The target is an NADPH-dependent F420 reductase from Chloroflexota.

Target sequence, possibly a single domain: MEGDVVVCSDHAAAKKIVMDLADQIKDLRGVDGGSLANAKYVEQITPLLVNINRIYKTHSSIKIVGI

Starting nanobody, numbered sequentially along the chain: QVQLQESGGGLVQAGGSLRLSCAASGTILSINVTGWYRQAPGKERELVASISSGGSTKYADSVKGRFTISRDNAKNTVYLQMNSLKPEDTAVYYCAVLQLSYIIPSDLELYWGQGTQVTVSS

Folding the sequences together gives this model.
């Protein structure tokens, strides 16, 4: 399953570690989401995907196009 | 929650070998990556080796051919076999686990162990 994980943090070193490790997971890409303040937007995607999964009876993900 | 316990560090002469263990306990998710990092005094923490739950491995150039990372899924333990040790390998070694329940944007969890000292004397 292919997908992006968006990482939001105010700590550049910690963000790099998380993104580097995430990139080693097959079919997963770490995407820099900017400051920690942006985490609230990313967290709200989870319940949307859970609902979409119920509707389509699947396991969905997101992918940021254009990067 | 995940707890990580490193073991296997110690004092060894150059050319010797050590095997580090990172035992994970708690709620271990099926999608994960374990990395061994090291930090020498006055230096930045650096990745030494990493292994994904799917078995993919990655090594720092400075340790290729000398170090081997492996996992035992039944014991939730990741090992770092360190051969042909050099004084420049002296550092505190930390294991880190990144895991997630789904491939979804906000579900990443990062955990660290407390570290184990490796000292390589000449």
């Amino acid at each position: 399953m292919e997908g992006d994980v968006v990482v939001c943090s105010d700590h550049a070193a910690a963000k790099k570690i998380v993104m580097d490790l995430a990139d080693q997971i097959k079919d997963l890409r770490g995407v820099d989401g900017g400051s920690l303040a942006n985490a609230k937007y990313v967290e709200q995607i989870t319940p949307l995907l859970v609902n979409i999964n119920r509707i389509y009876k699947t396991h969905s993900s997101i992918k940021i196009v254009g990067i | 929650q995940v707890q990580l316990q490193e073991s296997g560090g110690g004092l060894v002469q150059a050319g010797g070998s050590l095997r580090l263990s990172c035992a994970a306990s708690g709620t271990i998710l099926s999608i994960n990556v374990t990395g061994w990092y090291r930090q020498a005094p006055g230096k930045e923490r650096e990745l030494v080796a990493s292994i994904s739950s799917g078995g993919s491995t990655k090594y720092a150039d400075s340790v290729k051919g000398r170090f081997t990372i492996s996992r035992d899924n039944a014991k939730n333990t990741v090992y770092l076999q360190m051969n042909s040790l050099k004084p420049e390998d002296t550092a505190v070694y930390y294991c880190a686990v990144l895991q997630l329940s789904y491939i979804i944007p906000s579900d990443l969890e990062l955990y660290w162990g407390q570290g184990t000292q490796v000292t390589v004397s000449s």

All structures and binding effects described here, however plausible, are computed rather than measured.

The first step changes Ile104 to Ser and Ser106 to Pro in the binder's CDR3 loop. Ile104 packs against target Thr46 and Leu49, while Ser106 only grazes Val42, Glu43 and Thr46. The variant is predicted to bind more strongly and becomes the working design. The binder shifts: Ser104 hydrogen-bonds to target Asn53 and the Ser60 backbone, Pro106 meets Leu28, and Pro105 takes over Thr46 and Leu49. Polar anchoring and a stiffer loop may each contribute.

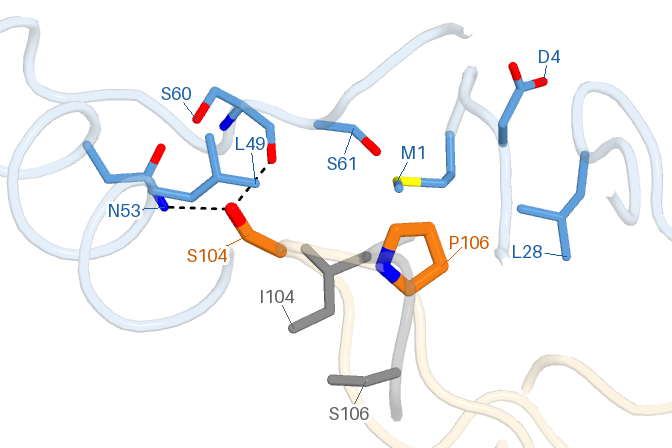
Ile104 to Ser and Ser106 to Pro near target Leu28, Asn53 and Ser60, with old side chains gray, new ones orange and target residues blue. In every panel, a dashed line is a polar contact in that particular model; the text counts only contacts that most of the models share.

Next comes Tyr102 to Glu, at a CDR3 residue that brushes target Thr46 and Val50. The model leaves the interface about as strong, and the working design stands. Glu102 forms a backbone hydrogen bond to target His59, while binder Leu100 replaces Pro106 against Leu28. Gains and losses appear to cancel.

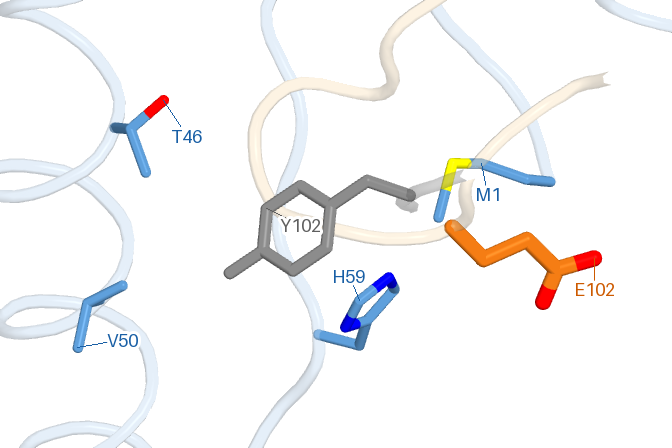
Tyr102 to Glu, with target Thr46, Val50 and His59.

Leu98 to Ile alters a CDR3 residue resting on Val18, Leu21 and Ala22 of a target helix. This substitution is predicted to disfavor binding and is dropped. Isoleucine keeps Val18 and Leu21 but misses Ala22, probably because branching nearer the backbone fits this surface less well.

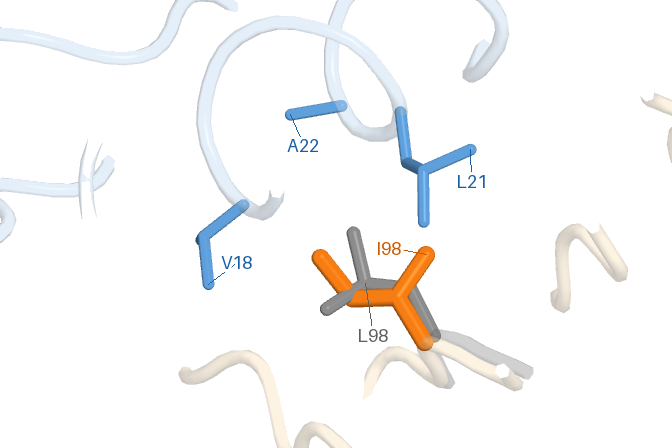
Leu98 to Ile, with target Val18, Leu21 and Ala22.

The following step pairs Val33 to Leu in CDR1 with Pro105 to Ser in CDR3. Valine contacts target Leu21, Gln24 and Ile25, and proline contacts Thr46 and Leu49. In the model, the binder ends up binding far worse, and the pair is discarded. No reliable placement emerges, so contacts cannot show which substitution is responsible.

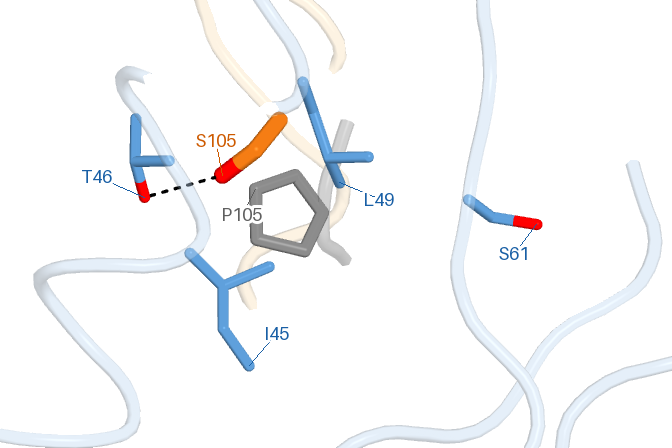
Pro105 to Ser, with target Ile45, Thr46 and Leu49.

If Ser52 to Gly in CDR2 and Leu100 to Phe in CDR3 are introduced, replacing residues that skim target Gln24 and Leu28 respectively, binding is expected to weaken. Neither is kept. Phe100 packs against target Val5 and Leu28, but binder Ser104 loses its hydrogen bonds to Asn53 and Ser60. The added packing may come at the expense of the loop's anchoring.

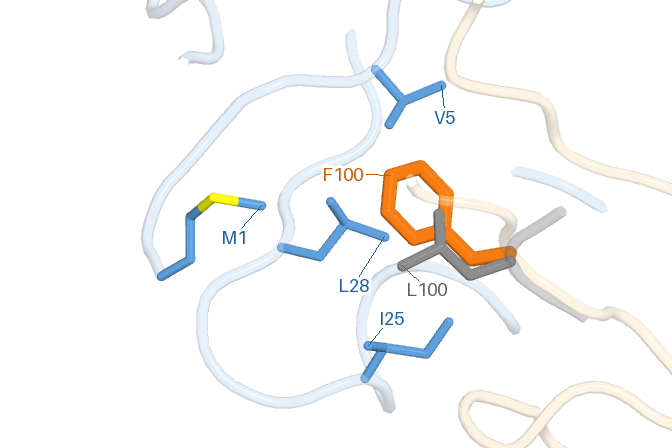
Leu100 to Phe, with target Val5, Ile25 and Leu28.

Val33 to Ile and Pro105 to Thr revisit the residues lying on target Leu21, Gln24 and Ile25, and on Thr46 and Leu49. This variant probably binds much less strongly and is set aside. Ile33 keeps the same partners, but Thr105 hardly reaches its own. The binder moves, losing hydrogen bonds to target Gln24 and Ser60. Extra bulk at 33 or a looser loop at 105 could be responsible.

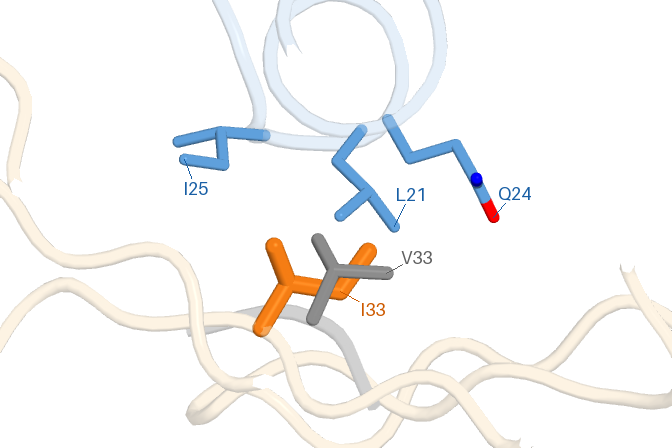
Val33 to Ile, with target Leu21, Gln24 and Ile25.

Leu98 to Pro again replaces the side chain covering target Val18, Leu21 and Ala22. The model says this greatly weakens the interface, so leucine stays. Proline also misses Ala22, the binder shifts, and Ser104 lets go of target Asn53. Besides its shorter reach, proline may distort the base of CDR3.

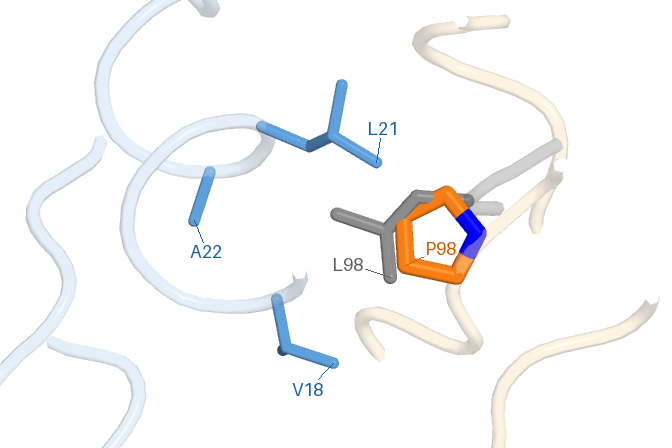
Leu98 to Pro, with target Val18, Leu21 and Ala22.

Lys58 to Asn in CDR2 accompanies Pro105 to Tyr. The lysine lies against target Gln24, and the proline against Thr46 and Leu49. Together the substitutions are predicted to disfavor binding and are dropped. Tyrosine additionally reaches target Val5, Ile45 and Ile62, but binder Ser50 and Ser56 lose their hydrogen bonds to Gln24, as does Ser104 to Asn53. Broader packing apparently fails to compensate.

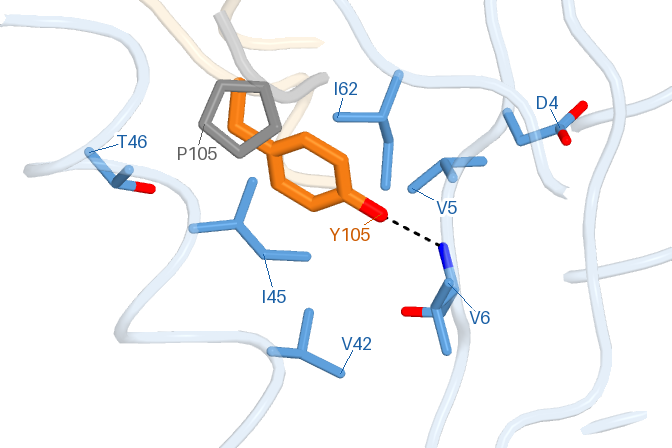
Pro105 to Tyr, with target Val5, Ile45, Thr46 and Ile62.

As for Leu100 to Val, at a residue only loosely touching target Leu28, the binder is predicted to bind about as well as before. The working design is unchanged. Valine settles against target Met1, suggesting that this position tolerates a smaller nonpolar group.

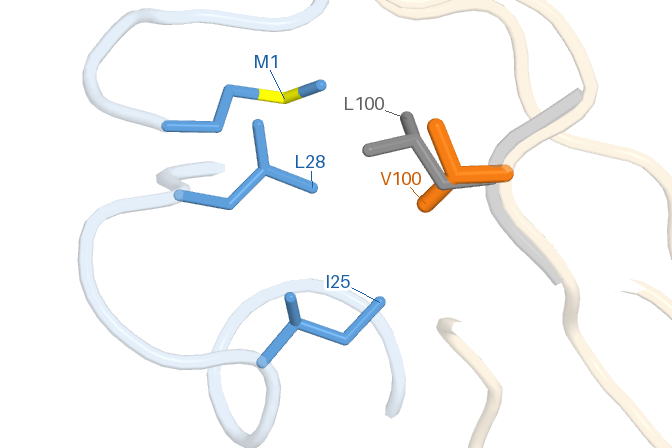
Leu100 to Val, with target Met1, Ile25 and Leu28.

If Leu110 to Tyr is introduced, replacing a CDR3 contact with target Val18, binding is expected to weaken sharply. Leucine is retained. The variant has no dependable bound arrangement. Perhaps a large ring with a polar tip cannot fit beside this hydrophobic helix face.

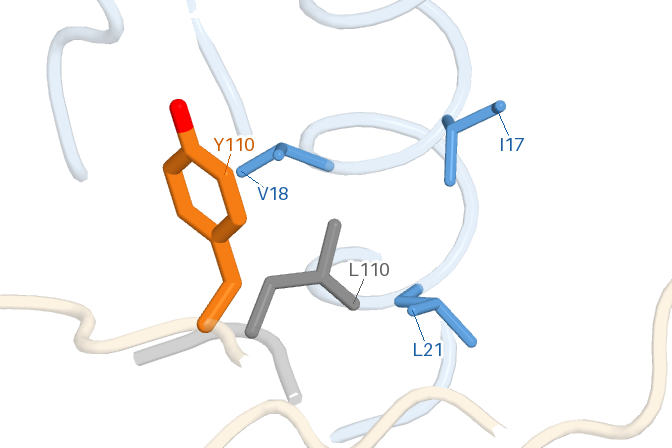
Leu110 to Tyr, with target Ile17, Val18 and Leu21.

Pro106 to His replaces the ring resting on target Leu28. The variant probably binds about as strongly and is not adopted. The binder shifts, His106 reaches target Ile45 and Ile62, and binder Ile31 and Tyr102 meet Met1. Here new packing seems to offset the loss of Ser104's hydrogen bonds.

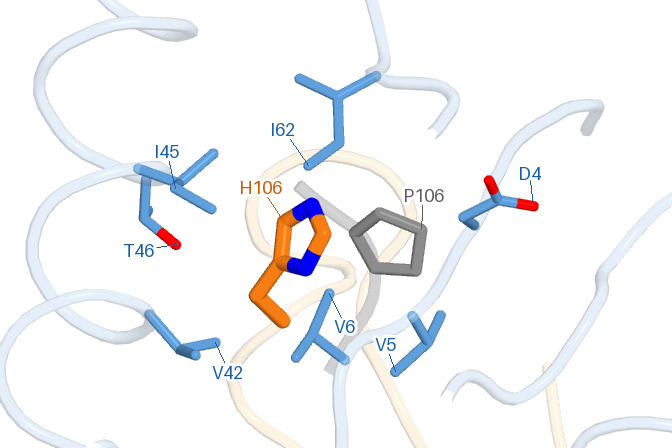
Pro106 to His, with target Val5, Ile45 and Ile62.

Ile103 to Asp changes a CDR3 residue that only skirts the target loop of His59, Ser60 and Ser61. The model says this strengthens the interface, and the variant becomes the working design. Asp103 packs against target Met1 and His59 and hydrogen-bonds to the histidine, while binder Pro106 gains Asp4. A small hydrogen-bond acceptor likely suits this polar loop better than a hydrocarbon does.

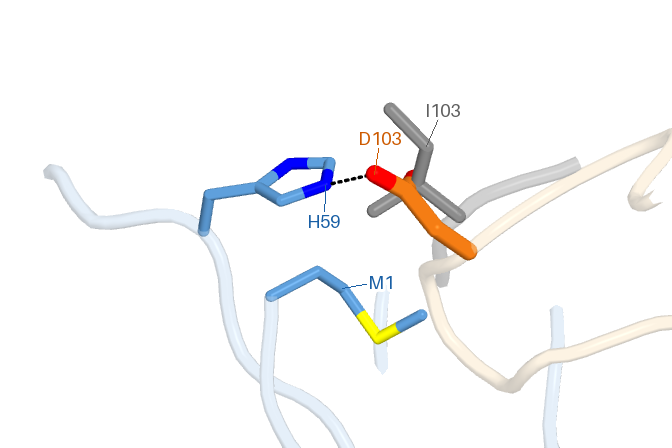
Ile103 to Asp, with target Met1 and His59.

Leu100 to Pro is then combined with Tyr102 to Glu. The leucine now grazes target Met1 and Leu28, and the tyrosine packs against Thr46. The pair is predicted to disfavor binding strongly and is discarded. Pro100 touches target Met1, Glu102 finds no lasting partner, and the shifted binder loses hydrogen bonds to His59 and Asn53. Glutamate was tolerated earlier, but it may now repel the neighboring Asp103.

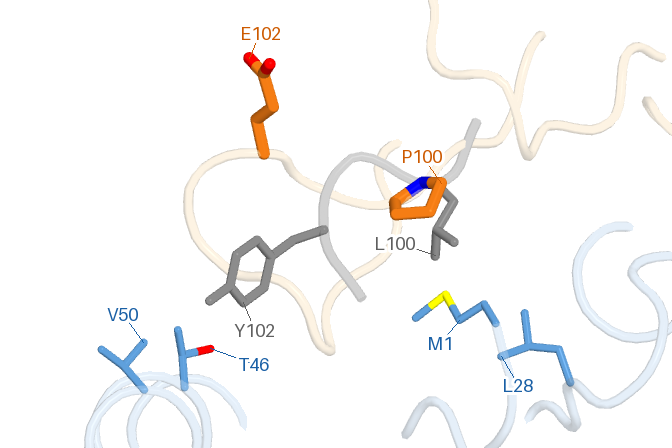
Leu100 to Pro and Tyr102 to Glu, with target Met1, Leu28 and Thr46.

Leu98 to Tyr and Leu100 to Lys replace, respectively, the contact with target Val18, Leu21 and Ala22 and the light touch on Met1 and Leu28. The binder ends up binding far worse in the model, and neither substitution is kept. Tyr98 extends to target Ile25 and Lys100 meets Met1, but the binder moves and its hydrogen bonds to His59 and Asn53 break. Added bulk or charge may unseat the loop from this nonpolar surface.

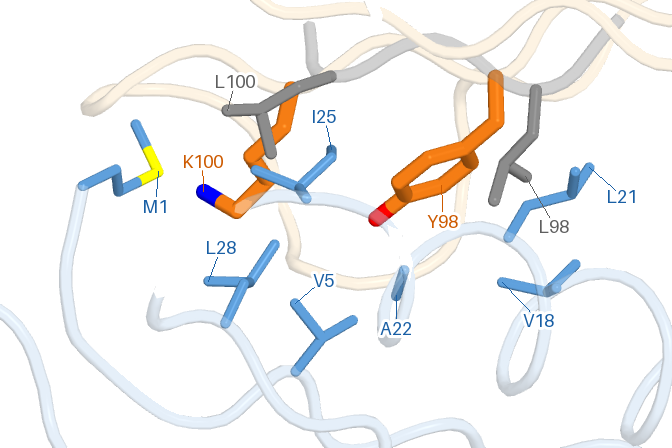
Leu98 to Tyr and Leu100 to Lys, with target Met1, Leu21, Ala22 and Ile25.

If Leu100 to Pro is introduced with Asp107 to Thr, replacing CDR3 residues in faint contact with target Met1 and Leu28 and with Val5, binding is expected to improve. This becomes the working design. Pro100 nestles against target Met1, Ile25 and Leu28, while Thr107 has no stable partner. Binder Ser104 gains Leu49 and Leu108 gains Val18, although Asp103 keeps only a backbone hydrogen bond to His59. Since Pro100 also appeared in a poorly scoring pair, its value likely depends on its neighbors, and removing the charge at 107 may matter too.

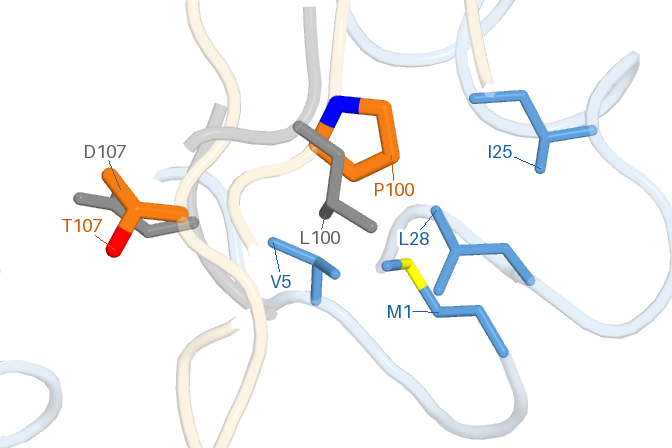
Leu100 to Pro and Asp107 to Thr, with target Met1, Val5, Ile25 and Leu28.

Val33 to Leu returns, now with Asp103 to Arg. Valine sits on target Leu21, Gln24 and Ile25, and aspartate has its backbone bond to His59. The variant probably binds much less strongly and is set aside. No convincing complex forms. Every variant enlarging residue 33 has fared badly, which suggests a tight fit, though each carried another substitution.

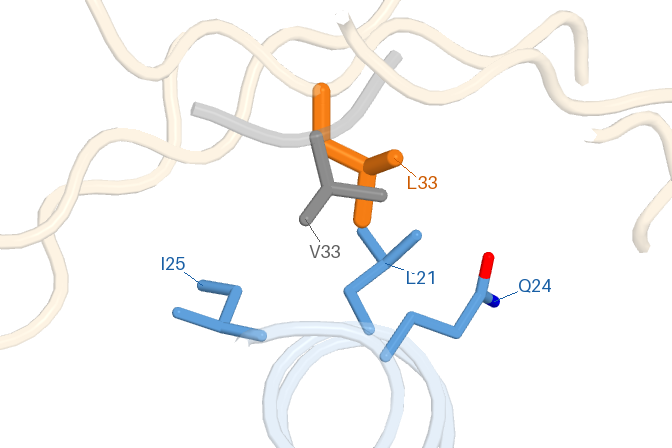
Val33 to Leu, with target Leu21, Gln24 and Ile25.

Asp103 to Ile and Ser104 to Ile restore the starting residues. Asp103 bonds to target His59, while Ser104 touches Leu49 and hydrogen-bonds to Asn53, His59 and the Ser60 backbone. The model says the reversion weakens the interface, so it is not kept. Ile103 has no persistent contact, and Ile104 packs against target Leu49 and Val50 with a backbone hydrogen bond to Thr46. These seem a poor exchange for the polar network.

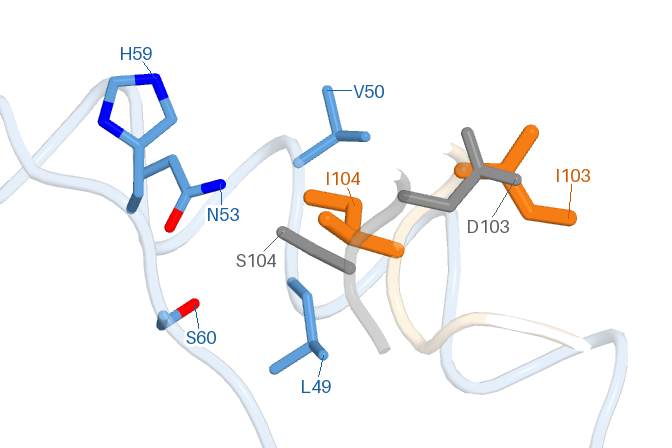
Asp103 to Ile and Ser104 to Ile, with target Leu49, Val50, Asn53, His59 and Ser60.

The best design overall carries Leu100 to Pro, Ile103 to Asp, Ser104, Pro106 and Thr107, the last replacing Asp107 and the preceding two replacing Ile104 and Ser106. It is predicted to bind far better than the starting nanobody, with a confidently modelled interface.

Final sequence: QVQLQESGGGLVQAGGSLRLSCAASGTILSINVTGWYRQAPGKERELVASISSGGSTKYADSVKGRFTISRDNAKNTVYLQMNSLKPEDTAVYYCAVLQPSYDSPPTLELYWGQGTQVTVSS

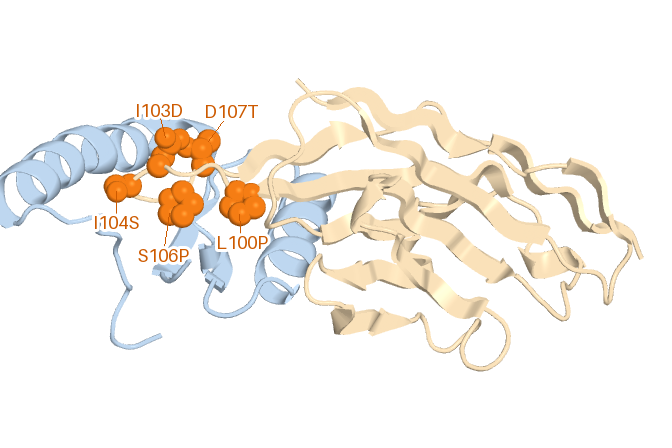
The final complex, with the target pale blue, the binder pale orange and side chains that differ from the start as orange spheres.

Against this target, the predictions favor closely fitted nonpolar side chains along the helix running from Ile17 to Ile25. The binder supplies Ile31, Val33, Leu98, Leu108 and Leu110, with framework Tyr37 and Trp112 against target Ile17. Binder Ser50 and Ser56 hydrogen-bond to target Gln24. In CDR3, compact rings at Pro100, Pro105 and Pro106 cover the hydrophobic surface around target Met1, Val5, Leu28, Ile45 and Leu49. Small polar residues, Asp103 and Ser104, suit target Asn53, His59 and Ser60.

The predictions argue against reshaping Leu98, placing tyrosine at 110 or returning 103 and 104 to isoleucine. On the weaker evidence of paired substitutions, they also discourage enlarging Val33, replacing Pro105 or putting Glu102 beside Asp103. Extra packing tends not to improve predicted binding when it costs the hydrogen bonds to target Gln24 or Asn53.